# Exploring a minibinder against a Cyclobacteriaceae toxin

The target is a toxin from Cyclobacteriaceae, possibly a single domain of it.

Target sequence: MGDYKLSNAAKRDLSSIYEFGIETFGIHQARIYLNKLHKAFLILAENRELGHDVSEFAEGLRRYIFDSHAIFYLPIDSGVFIVRVLGQQMDYKKHIK

Starting binder sequence: EEEEEEKEEEKKEFKKMVRRFKRILQKLIKRSGASDEEAKEVLEDFRESLKIIKKIFGLEEED

Predicted structure:
Amino acid sequence: MGDYKLSNAAKRDLSSIYEFGIETFGIHQARIYLNKLHKAFLILAENRELGHDVSEFAEGLRRYIFDSHAIFYLPIDSGVFIVRVLGQQMDYKKHIK
Amino acid sequence: EEEEEEKEEEKKEFKKMVRRFKRILQKLIKRSGASDEEAKEVLEDFRESLKIIKKIFGLEEED
């Protein structure tokens, strides 16, 4: 039904998350977390309004907190466009331009 | 035509990323003193992870 797409920056965020997971928790746990993120992206694609409005960072931007990360996305006609996937404690102003 | 060039660039970046993941895994396997069987399991899990990453990136190739 709905679909999701990642920005180039979000793809790099995901790569970093996987690398950190491998080094910190091991490859099995890193893979489990990837699958959890995939499912979260699908849920957002089906329910585009689940996140909070954070238009102060960028017009139309929404934020959904998932586990230890914040998923920043834009609703689009086909679902959602994933802009960034940032650590929950990061300074979002510095990382969202 | 530009769409196809962007897709080729995405594939190149994905391959660079995969090579980097492989290097990390090889270092970890070496440091852990993993048996051949343990190393095989790690590489299988990595292969499964790549399927998920390809899906997330929208880089699924048919056939």
């Amino acid at each position: 039904m709905g679909d999701y797409k990642l920005s180039n920056a979000a793809k790099r965020d995901l790569s970093s998350i996987y690398e950190f997971g491998i080094e910190t928790f091991g490859i099995h746990q890193a893979r489990i977390y990837l699958n959890k993120l995939h499912k979260a992206f699908l849920i957002l694609a089906e329910n585009r309004e689940l996140g909070h409005d954070v238009s102060e960072f960028a017009e139309g931007l929404r934020r959904y907190i998932f586990d230890s990360h914040a998923i920043f996305y834009l609703p689009i006609d086909s679902g959602v466009f994933i802009v960034r996937v940032l650590g929950q404690q990061m300074d979002y102003k510095k990382h969202i331009k | 035509e530009e769409e196809e060039e962007e897709k080729e660039e995405e594939k190149k970046e994905f391959k660079k990323m995969v090579r980097r993941f492989k290097r990390i895994l090889q270092k970890l396997i070496k440091r852990s003193g993993a048996s051949d069987e343990e190393a095989k399991e790690v590489l299988e899990d990595f292969r499964e992870s790549l399927k998920i990453i390809k899906k997330i990136f929208g880089l699924e190739e048919e056939d």

All structures and binding effects described here come from computation, not measurement.

## Trial 1

The binding prediction for p.Glu10Gln, p.Leu28Lys, p.Ser49Met and p.Ile56Tyr is a large loss against the starting design, which remains the reference, the best design so far. Binder Ile56 originally nestles among target Tyr4, Leu6, Leu14, His38 and Phe41. Tyrosine may crowd this largely hydrophobic patch, but the variant cannot be placed reliably.

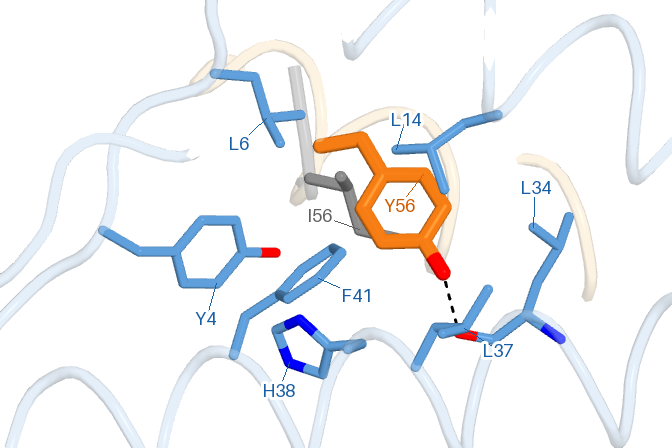
Binder p.Ile56Tyr near target Leu6, Leu14 and His38, with the old side chain gray, the new one orange and target residues blue. Only one of the repeated predictions is pictured each time, with dashes for its possible hydrogen bonds; only those that persist from model to model count as bonds in the text.

## Trial 2

On this prediction, p.Phe21His, p.Ile24Tyr, p.Ser49Phe and p.Ile52Glu would make binding much weaker. In the reference, binder Phe21 lies against target Ser15, Tyr18 and Glu19, while binder Ile52 meets target Arg31, Leu34 and Asn35. More polar replacements may spoil that packing, though no dependable complex emerges.

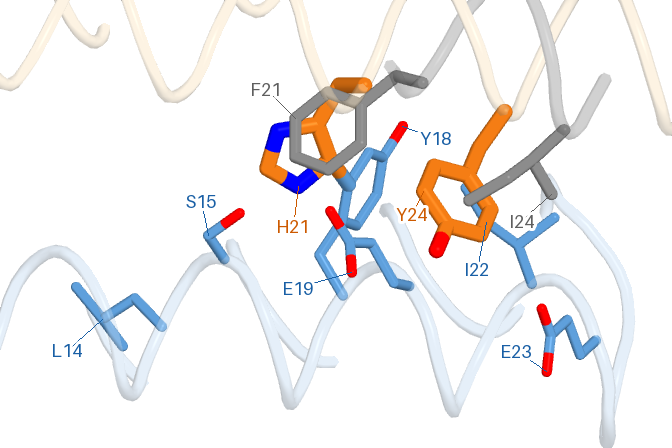
Binder p.Phe21His and p.Ile24Tyr beside target Tyr18, Glu19 and Ile22.

## Trial 3

For p.Met17Asp, p.Ser49Ala, p.Ile52Leu and p.Ile53Leu, the predicted outcome is a gain of affinity. Where methionine simply rested on target Ser15, binder Asp17 hydrogen-bonds to it and forms a salt bridge with target Arg12. Binder Ala49 keeps its packing but gives up a hydrogen bond to target Tyr18. Binder Leu52 trades target Arg31 for His38, and binder Leu53 retains only target Leu34.

The new charge pair may help, but its effect is not isolated. All four substitutions enter the reference.

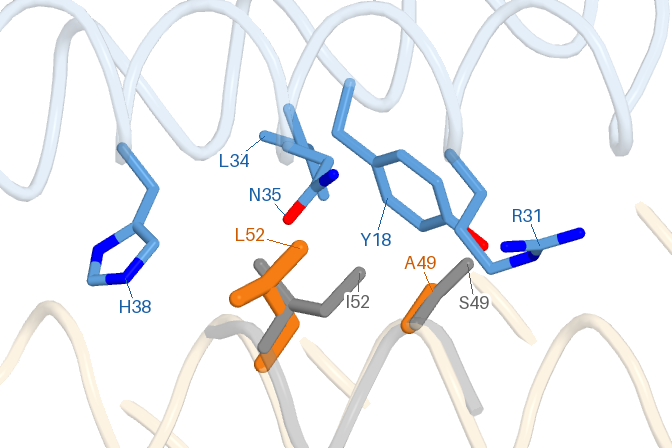
Binder p.Ile52Leu and p.Ser49Ala beside target Tyr18, Arg31, Leu34 and His38.

## Trial 4

The computed call for p.Glu10Tyr, p.Arg20Ala, p.Leu25Tyr and p.Glu41Tyr is a large loss of binding. Binder positions 10 and 20 give up their salt bridges to target Lys11 and Glu19, respectively. Binder Tyr10 still touches the lysine, but a neutral ring probably compensates poorly for the lost charge attraction.

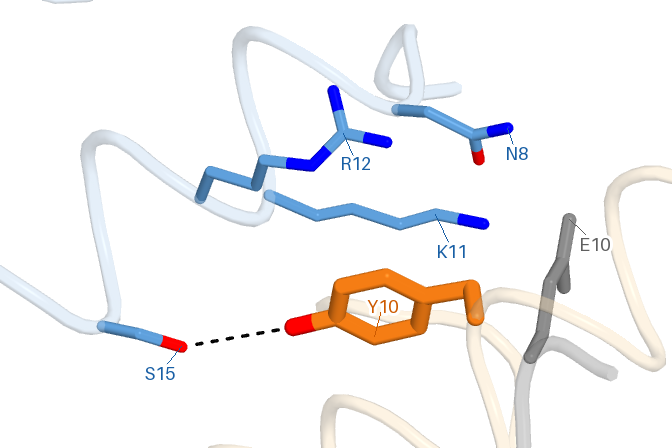
Binder p.Glu10Tyr beside target Lys11 and Arg12.

## Trial 5

As modelled, p.Leu28Ile, p.Glu48Asp, p.Leu52Ala and p.Leu53Val would weaken binding greatly. Binder Leu52 and Leu53 both cover target Leu34 in the reference. Shorter side chains may leave that hydrophobic surface exposed, although the variant's placement is uncertain.

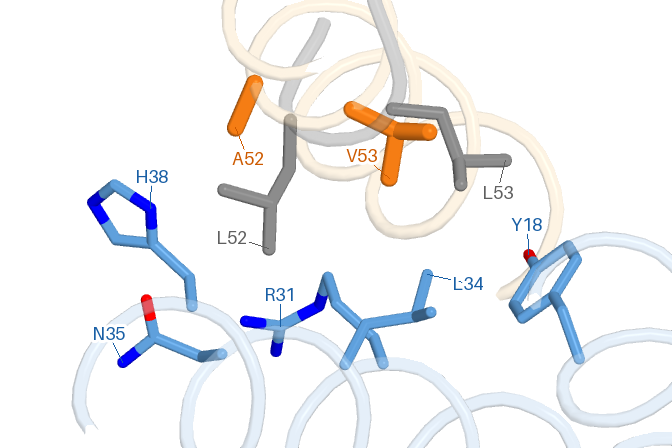
Binder p.Leu53Val and p.Leu52Ala, overlaid on the reference pose, near target Leu34, Asn35 and His38.

## Trial 6

With p.Asp17Tyr, p.Arg20Lys, p.Phe21Val and p.Asp45Tyr, the expected outcome is a large loss of affinity. The tyrosines pack against the target but forfeit salt bridges to its Arg12 and Arg31. Binder Val21 only grazes target Tyr18 and Glu19, which phenylalanine covered. Lost charge pairing and thinner packing could both contribute.

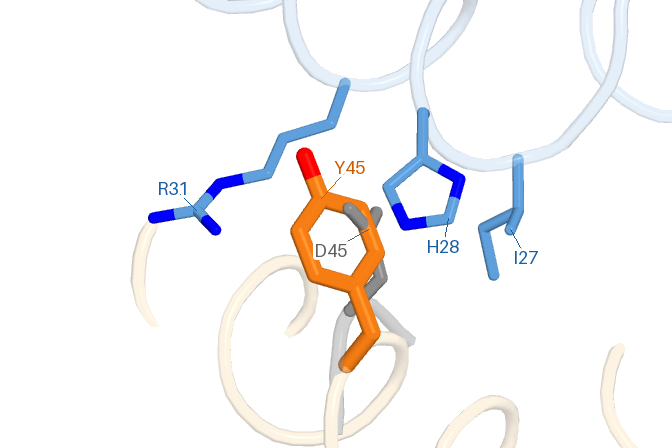
Binder p.Asp45Tyr beside target Ile27, His28 and Arg31.

## Trial 7

The binding prediction for p.Phe21Thr and p.Lys55Arg is a large loss. No trustworthy arrangement of the pair results. Because binder Lys55 only brushes target His38 in the reference, the likelier cause is removal of the binder's Phe21 ring from target Ser15, Tyr18 and Glu19.

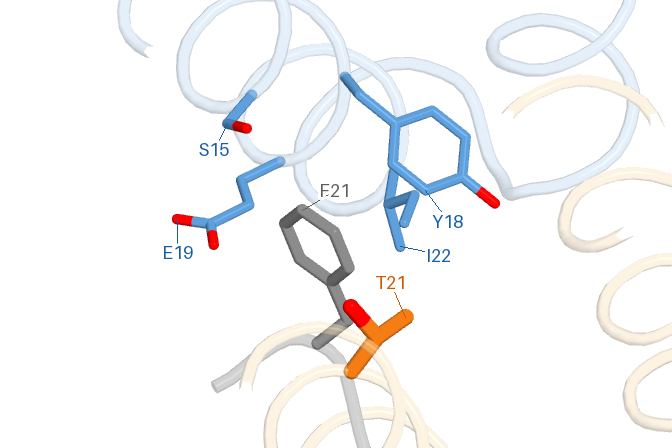
Binder p.Phe21Thr beside target Ser15, Tyr18, Glu19 and Ile22.

## Trial 8

On this prediction, p.Glu10Ala, p.Glu13Arg, p.Leu28Val and p.Phe46Ile would make binding far weaker. In the reference, binder Glu10 pairs with target Lys11, and binder Glu13 lies near target Arg12, so removing one acid and reversing the other's charge may be costly. Binder Phe46, which meets target Tyr18 and Ile27, changes too, and the new contacts are unresolved.

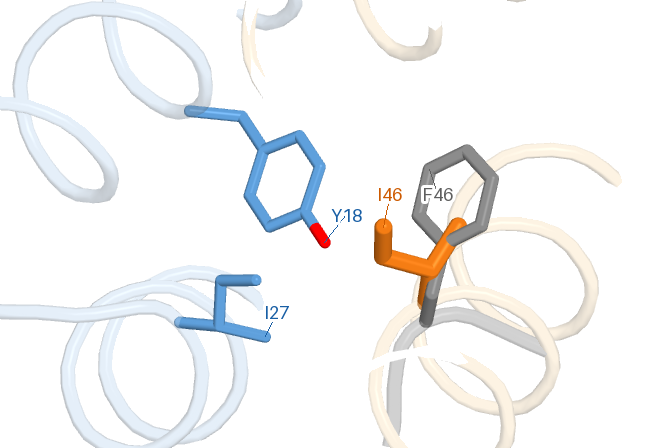
Binder p.Phe46Ile beside target Tyr18 and Ile27.

## Trial 9

For p.Leu25Asn and p.Phe57Met, the predicted outcome is a steep fall in affinity. Binder Asn25 scarcely reaches target Ile27, against which leucine packed. Binder Met57 keeps a backbone hydrogen bond to target Lys11 but loses the ring's contacts with target Leu6 and Leu14. Reduced hydrophobic burial at either site could be responsible.

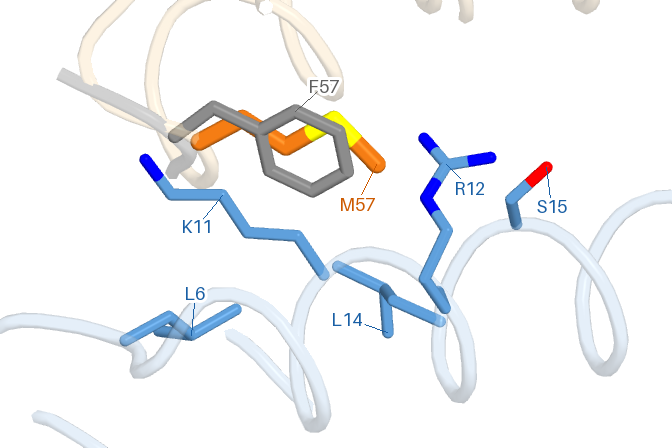
Binder p.Phe57Met beside target Leu6, Lys11 and Leu14.

## Trial 10

The computed call for p.Phe21Trp, p.Leu28Arg, p.Asp45Glu and p.Phe46Ala is a gain in binding. On the binder's first helix, the broader Trp21 ring extends to target Ile22, and Arg28 hydrogen-bonds to the backbone of target Ile22 and Glu23. Arginine suits such a site, since carbonyls near a helix's end often lack partners.

On the second helix, Glu45 preserves aspartate's polar bonds and adds packing against target His28, while binder Ala46 keeps target Ile27 but releases Tyr18. Alanine might also make room for the tryptophan. All four substitutions are carried forward, with the credit shared.

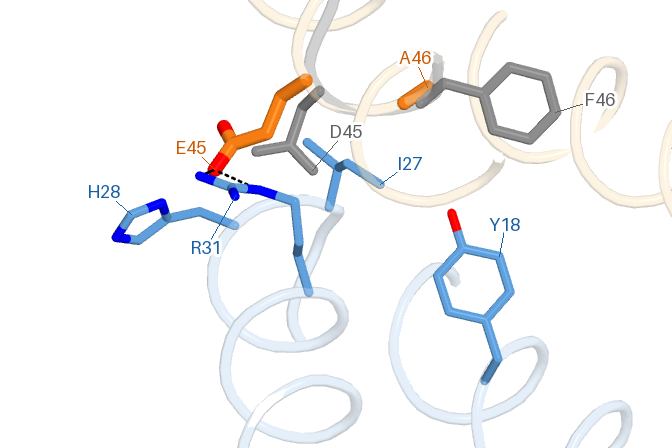
Binder p.Asp45Glu and p.Phe46Ala beside target Tyr18, Ile27, His28 and Arg31.

## Trial 11

As modelled, p.Arg28Trp, p.Glu45Arg, p.Glu48Arg and p.Lys55Ala would weaken binding sharply. The variant has no reliable pose, but repulsion is plausible: two acids near target Arg31, including its salt-bridge partner, become positive. The binder also gives up the arginine that bonded to the target backbone.

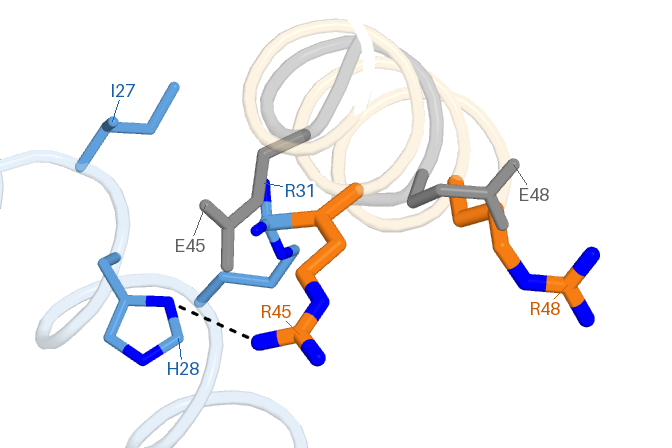
Binder p.Glu45Arg and p.Glu48Arg beside target His28 and Arg31.

## Trial 12

With p.Arg28His, p.Glu45Ala, p.Ile56Glu and p.Phe57Leu, the expected outcome is a large loss of affinity. Binder Ala45 cannot maintain the salt bridge to target Arg31, and binder Glu56 would bring a charge to the hydrophobic patch around target Leu6, Leu14 and Phe41. Both explanations rest on the reference, as the new complex is poorly defined.

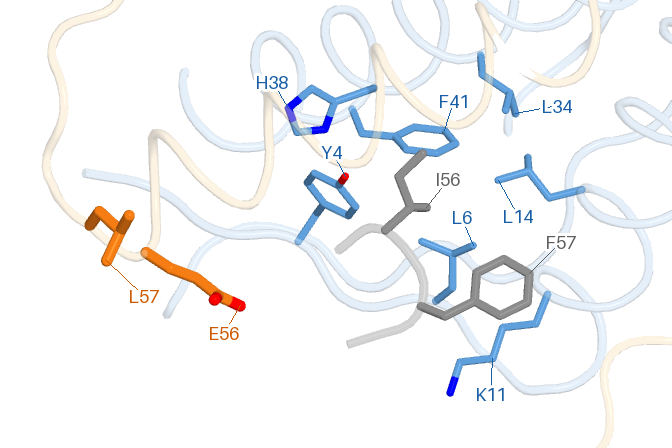
Binder p.Ile56Glu and p.Phe57Leu, overlaid on the reference pose, near target Leu6, Lys11, Leu14 and Phe41.

## Trial 13

The binding prediction for p.Asp17Glu, p.Val42Ala, p.Ala49Ser and p.Phe57Tyr is essentially no change. Binder Glu17 still hydrogen-bonds to target Ser15, and binder Ser49 regains a bond to target Tyr18. Meanwhile, binder Ala42 and Tyr57 give up packing against target Ile27 and Leu14, respectively. These effects may cancel, and the reference stays.

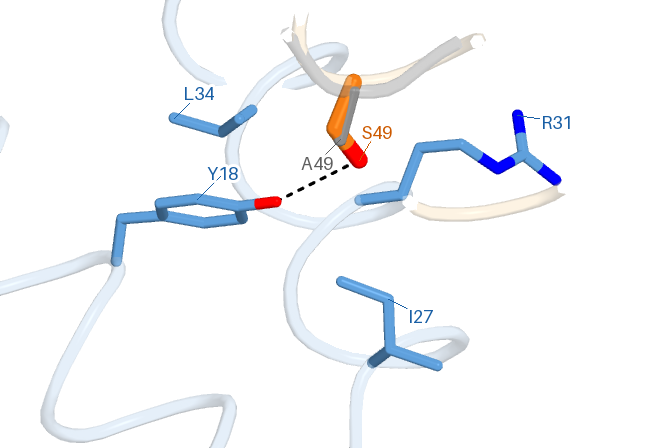
Binder p.Ala49Ser beside target Tyr18 and Arg31.

## Trial 14

On this prediction, p.Glu10Gln, p.Asp17Glu, p.Glu45Leu and p.Leu53Val would make binding much weaker. The binder loses the acids that pair with target Lys11 and Arg31, and valine may fall short of target Tyr18 and Leu34. The modelled geometry is too uncertain to check either idea.

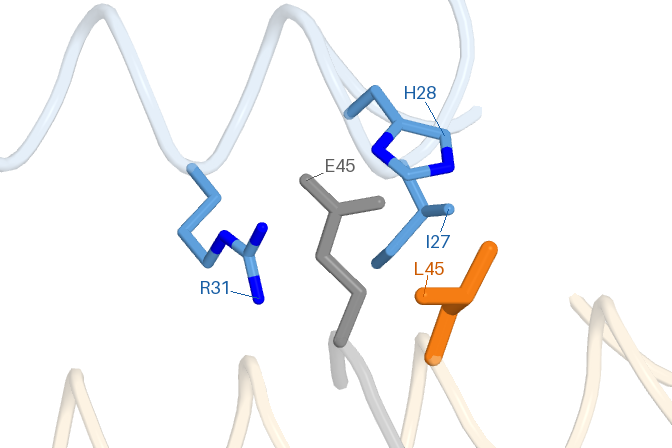
Binder p.Glu45Leu beside target Ile27, His28 and Arg31.

## Trial 15

For p.Glu48Asp, p.Leu52His, p.Leu53His and p.Lys55Glu, the predicted outcome is a large drop in affinity. Both binder leucines contact target Leu34 in the reference. Polar, rigid histidine rings probably fit that surface less well, though where they would settle is unclear.

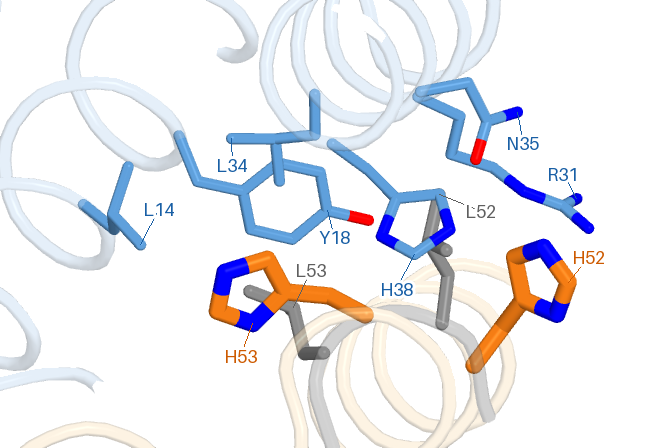
Binder p.Leu52His and p.Leu53His beside target Tyr18, Leu34 and His38.

## Trial 16

The computed call for p.Glu3Thr, p.Glu45Asp, p.Ala49Ser and p.Glu60Asp is a loss of binding. Binder positions 3 and 60 make no lasting target contact, and binder Asp45 keeps glutamate's partners. Binder Ser49 gains a hydrogen bond to target Tyr18 while leaving target Arg31. These small differences do not clearly explain the result.

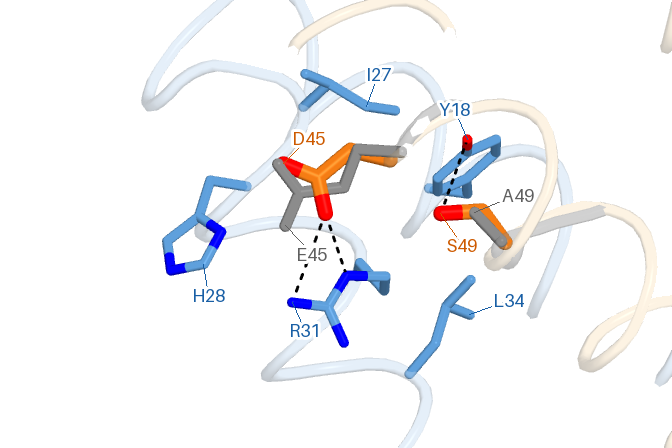
Binder p.Glu45Asp and p.Ala49Ser beside target Tyr18, His28 and Arg31.

## Trial 17

As modelled, p.Glu1Asp and p.Val42Ala would make binding stronger. Binder position 1 has no steady partner, and binder Ala42 only skims target Ile27, where valine packed. Elsewhere, binder Trp21 gains a hydrogen bond to target Ser15, and the binder's own Arg31 gains one to the backbone of target Glu23, while other bonds disappear.

A subtle repositioning may help, but the cause is unclear, and p.Val42Ala also appears in the neutral trial 13. Both substitutions join the reference.

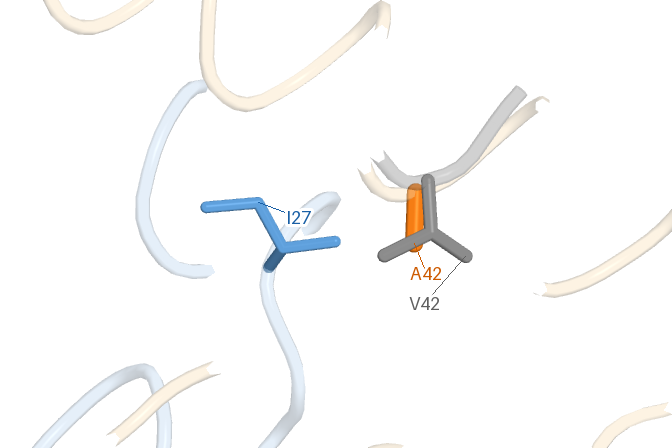
Binder p.Val42Ala beside target Ile27.

## Trial 18

With p.Arg28Lys, p.Ala42Glu, p.Ala46Phe and p.Leu52Phe, the expected outcome is a loss of affinity. Both phenylalanines keep their predecessors' partners, and binder Lys28 still bonds to the backbone of target Glu23. However, binder Arg31 loses its bond there, and binder Glu45 stops packing against target Arg31. The added bulk may disturb the fit.

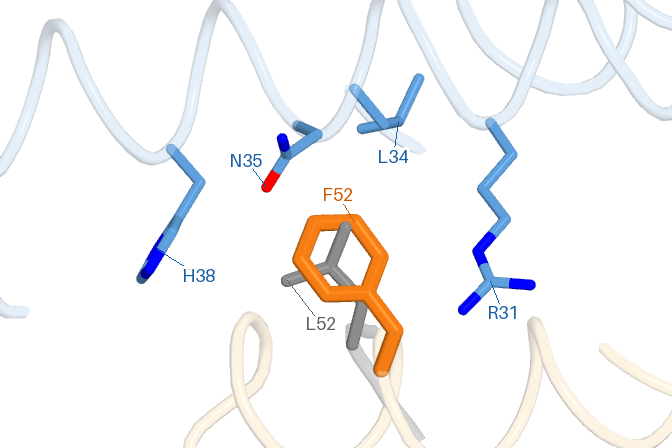
Binder p.Leu52Phe beside target Leu34, Asn35 and His38.

## Trial 19

The binding prediction for p.Leu25Thr, p.Leu52Phe, p.Lys55Arg and p.Phe57Trp is a large loss. Threonine may cover target Ile22 and Ile27 less well than binder Leu25, while the larger rings may crowd target Leu34 and Leu14. Without a credible pose, these remain guesses.

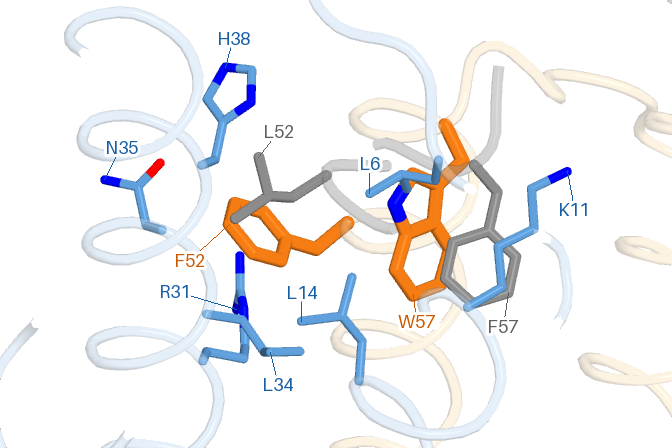
Binder p.Phe57Trp and p.Leu52Phe beside target Lys11, Leu14, Leu34 and His38.

## What the target wants from a binder

The best design comes from trial 17 and includes the substitutions of trials 3 and 10. It is predicted to bind far better than the start, with a confidently modelled interface.

Final binder sequence: DEEEEEKEEEKKEFKKDVRRWKRILQKRIKRSGASDEEAKEALEEAREALKLLKKIFGLEEED

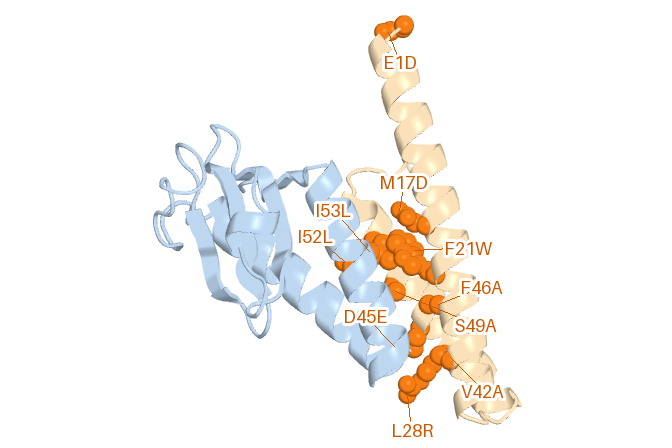
The final complex, with the target pale blue, the binder pale orange and side chains that differ from the start as orange spheres.

On the binder's first helix, the predictions favor a large aromatic residue at position 21, where tryptophan covers target Ser15, Tyr18 and Glu19. Hydrophobic Ile24 and Leu25 of the binder adjoin it, both meeting target Ile22, and binder Arg28 and Arg31 reach the backbone of target Glu23.

On the second helix, they favor small alanines at binder positions 42, 46 and 49, leucines at 52 and 53 over target Leu34, and binder Ile56 and Phe57 against target Leu14. Matching charges surround this packing: binder Glu10, Asp17 and Glu45 pair with target Lys11, Arg12 and Arg31, respectively, and binder Arg20 with target Glu19.

The predictions disfavor designs that remove those charges, shrink binder positions 21, 52 or 53, or put polar side chains at 25, 52, 53 or 56. Extra bulk at 49 or 52 also accompanies predicted losses. Because every trial combines substitutions, these preferences are better supported as a set than one residue at a time.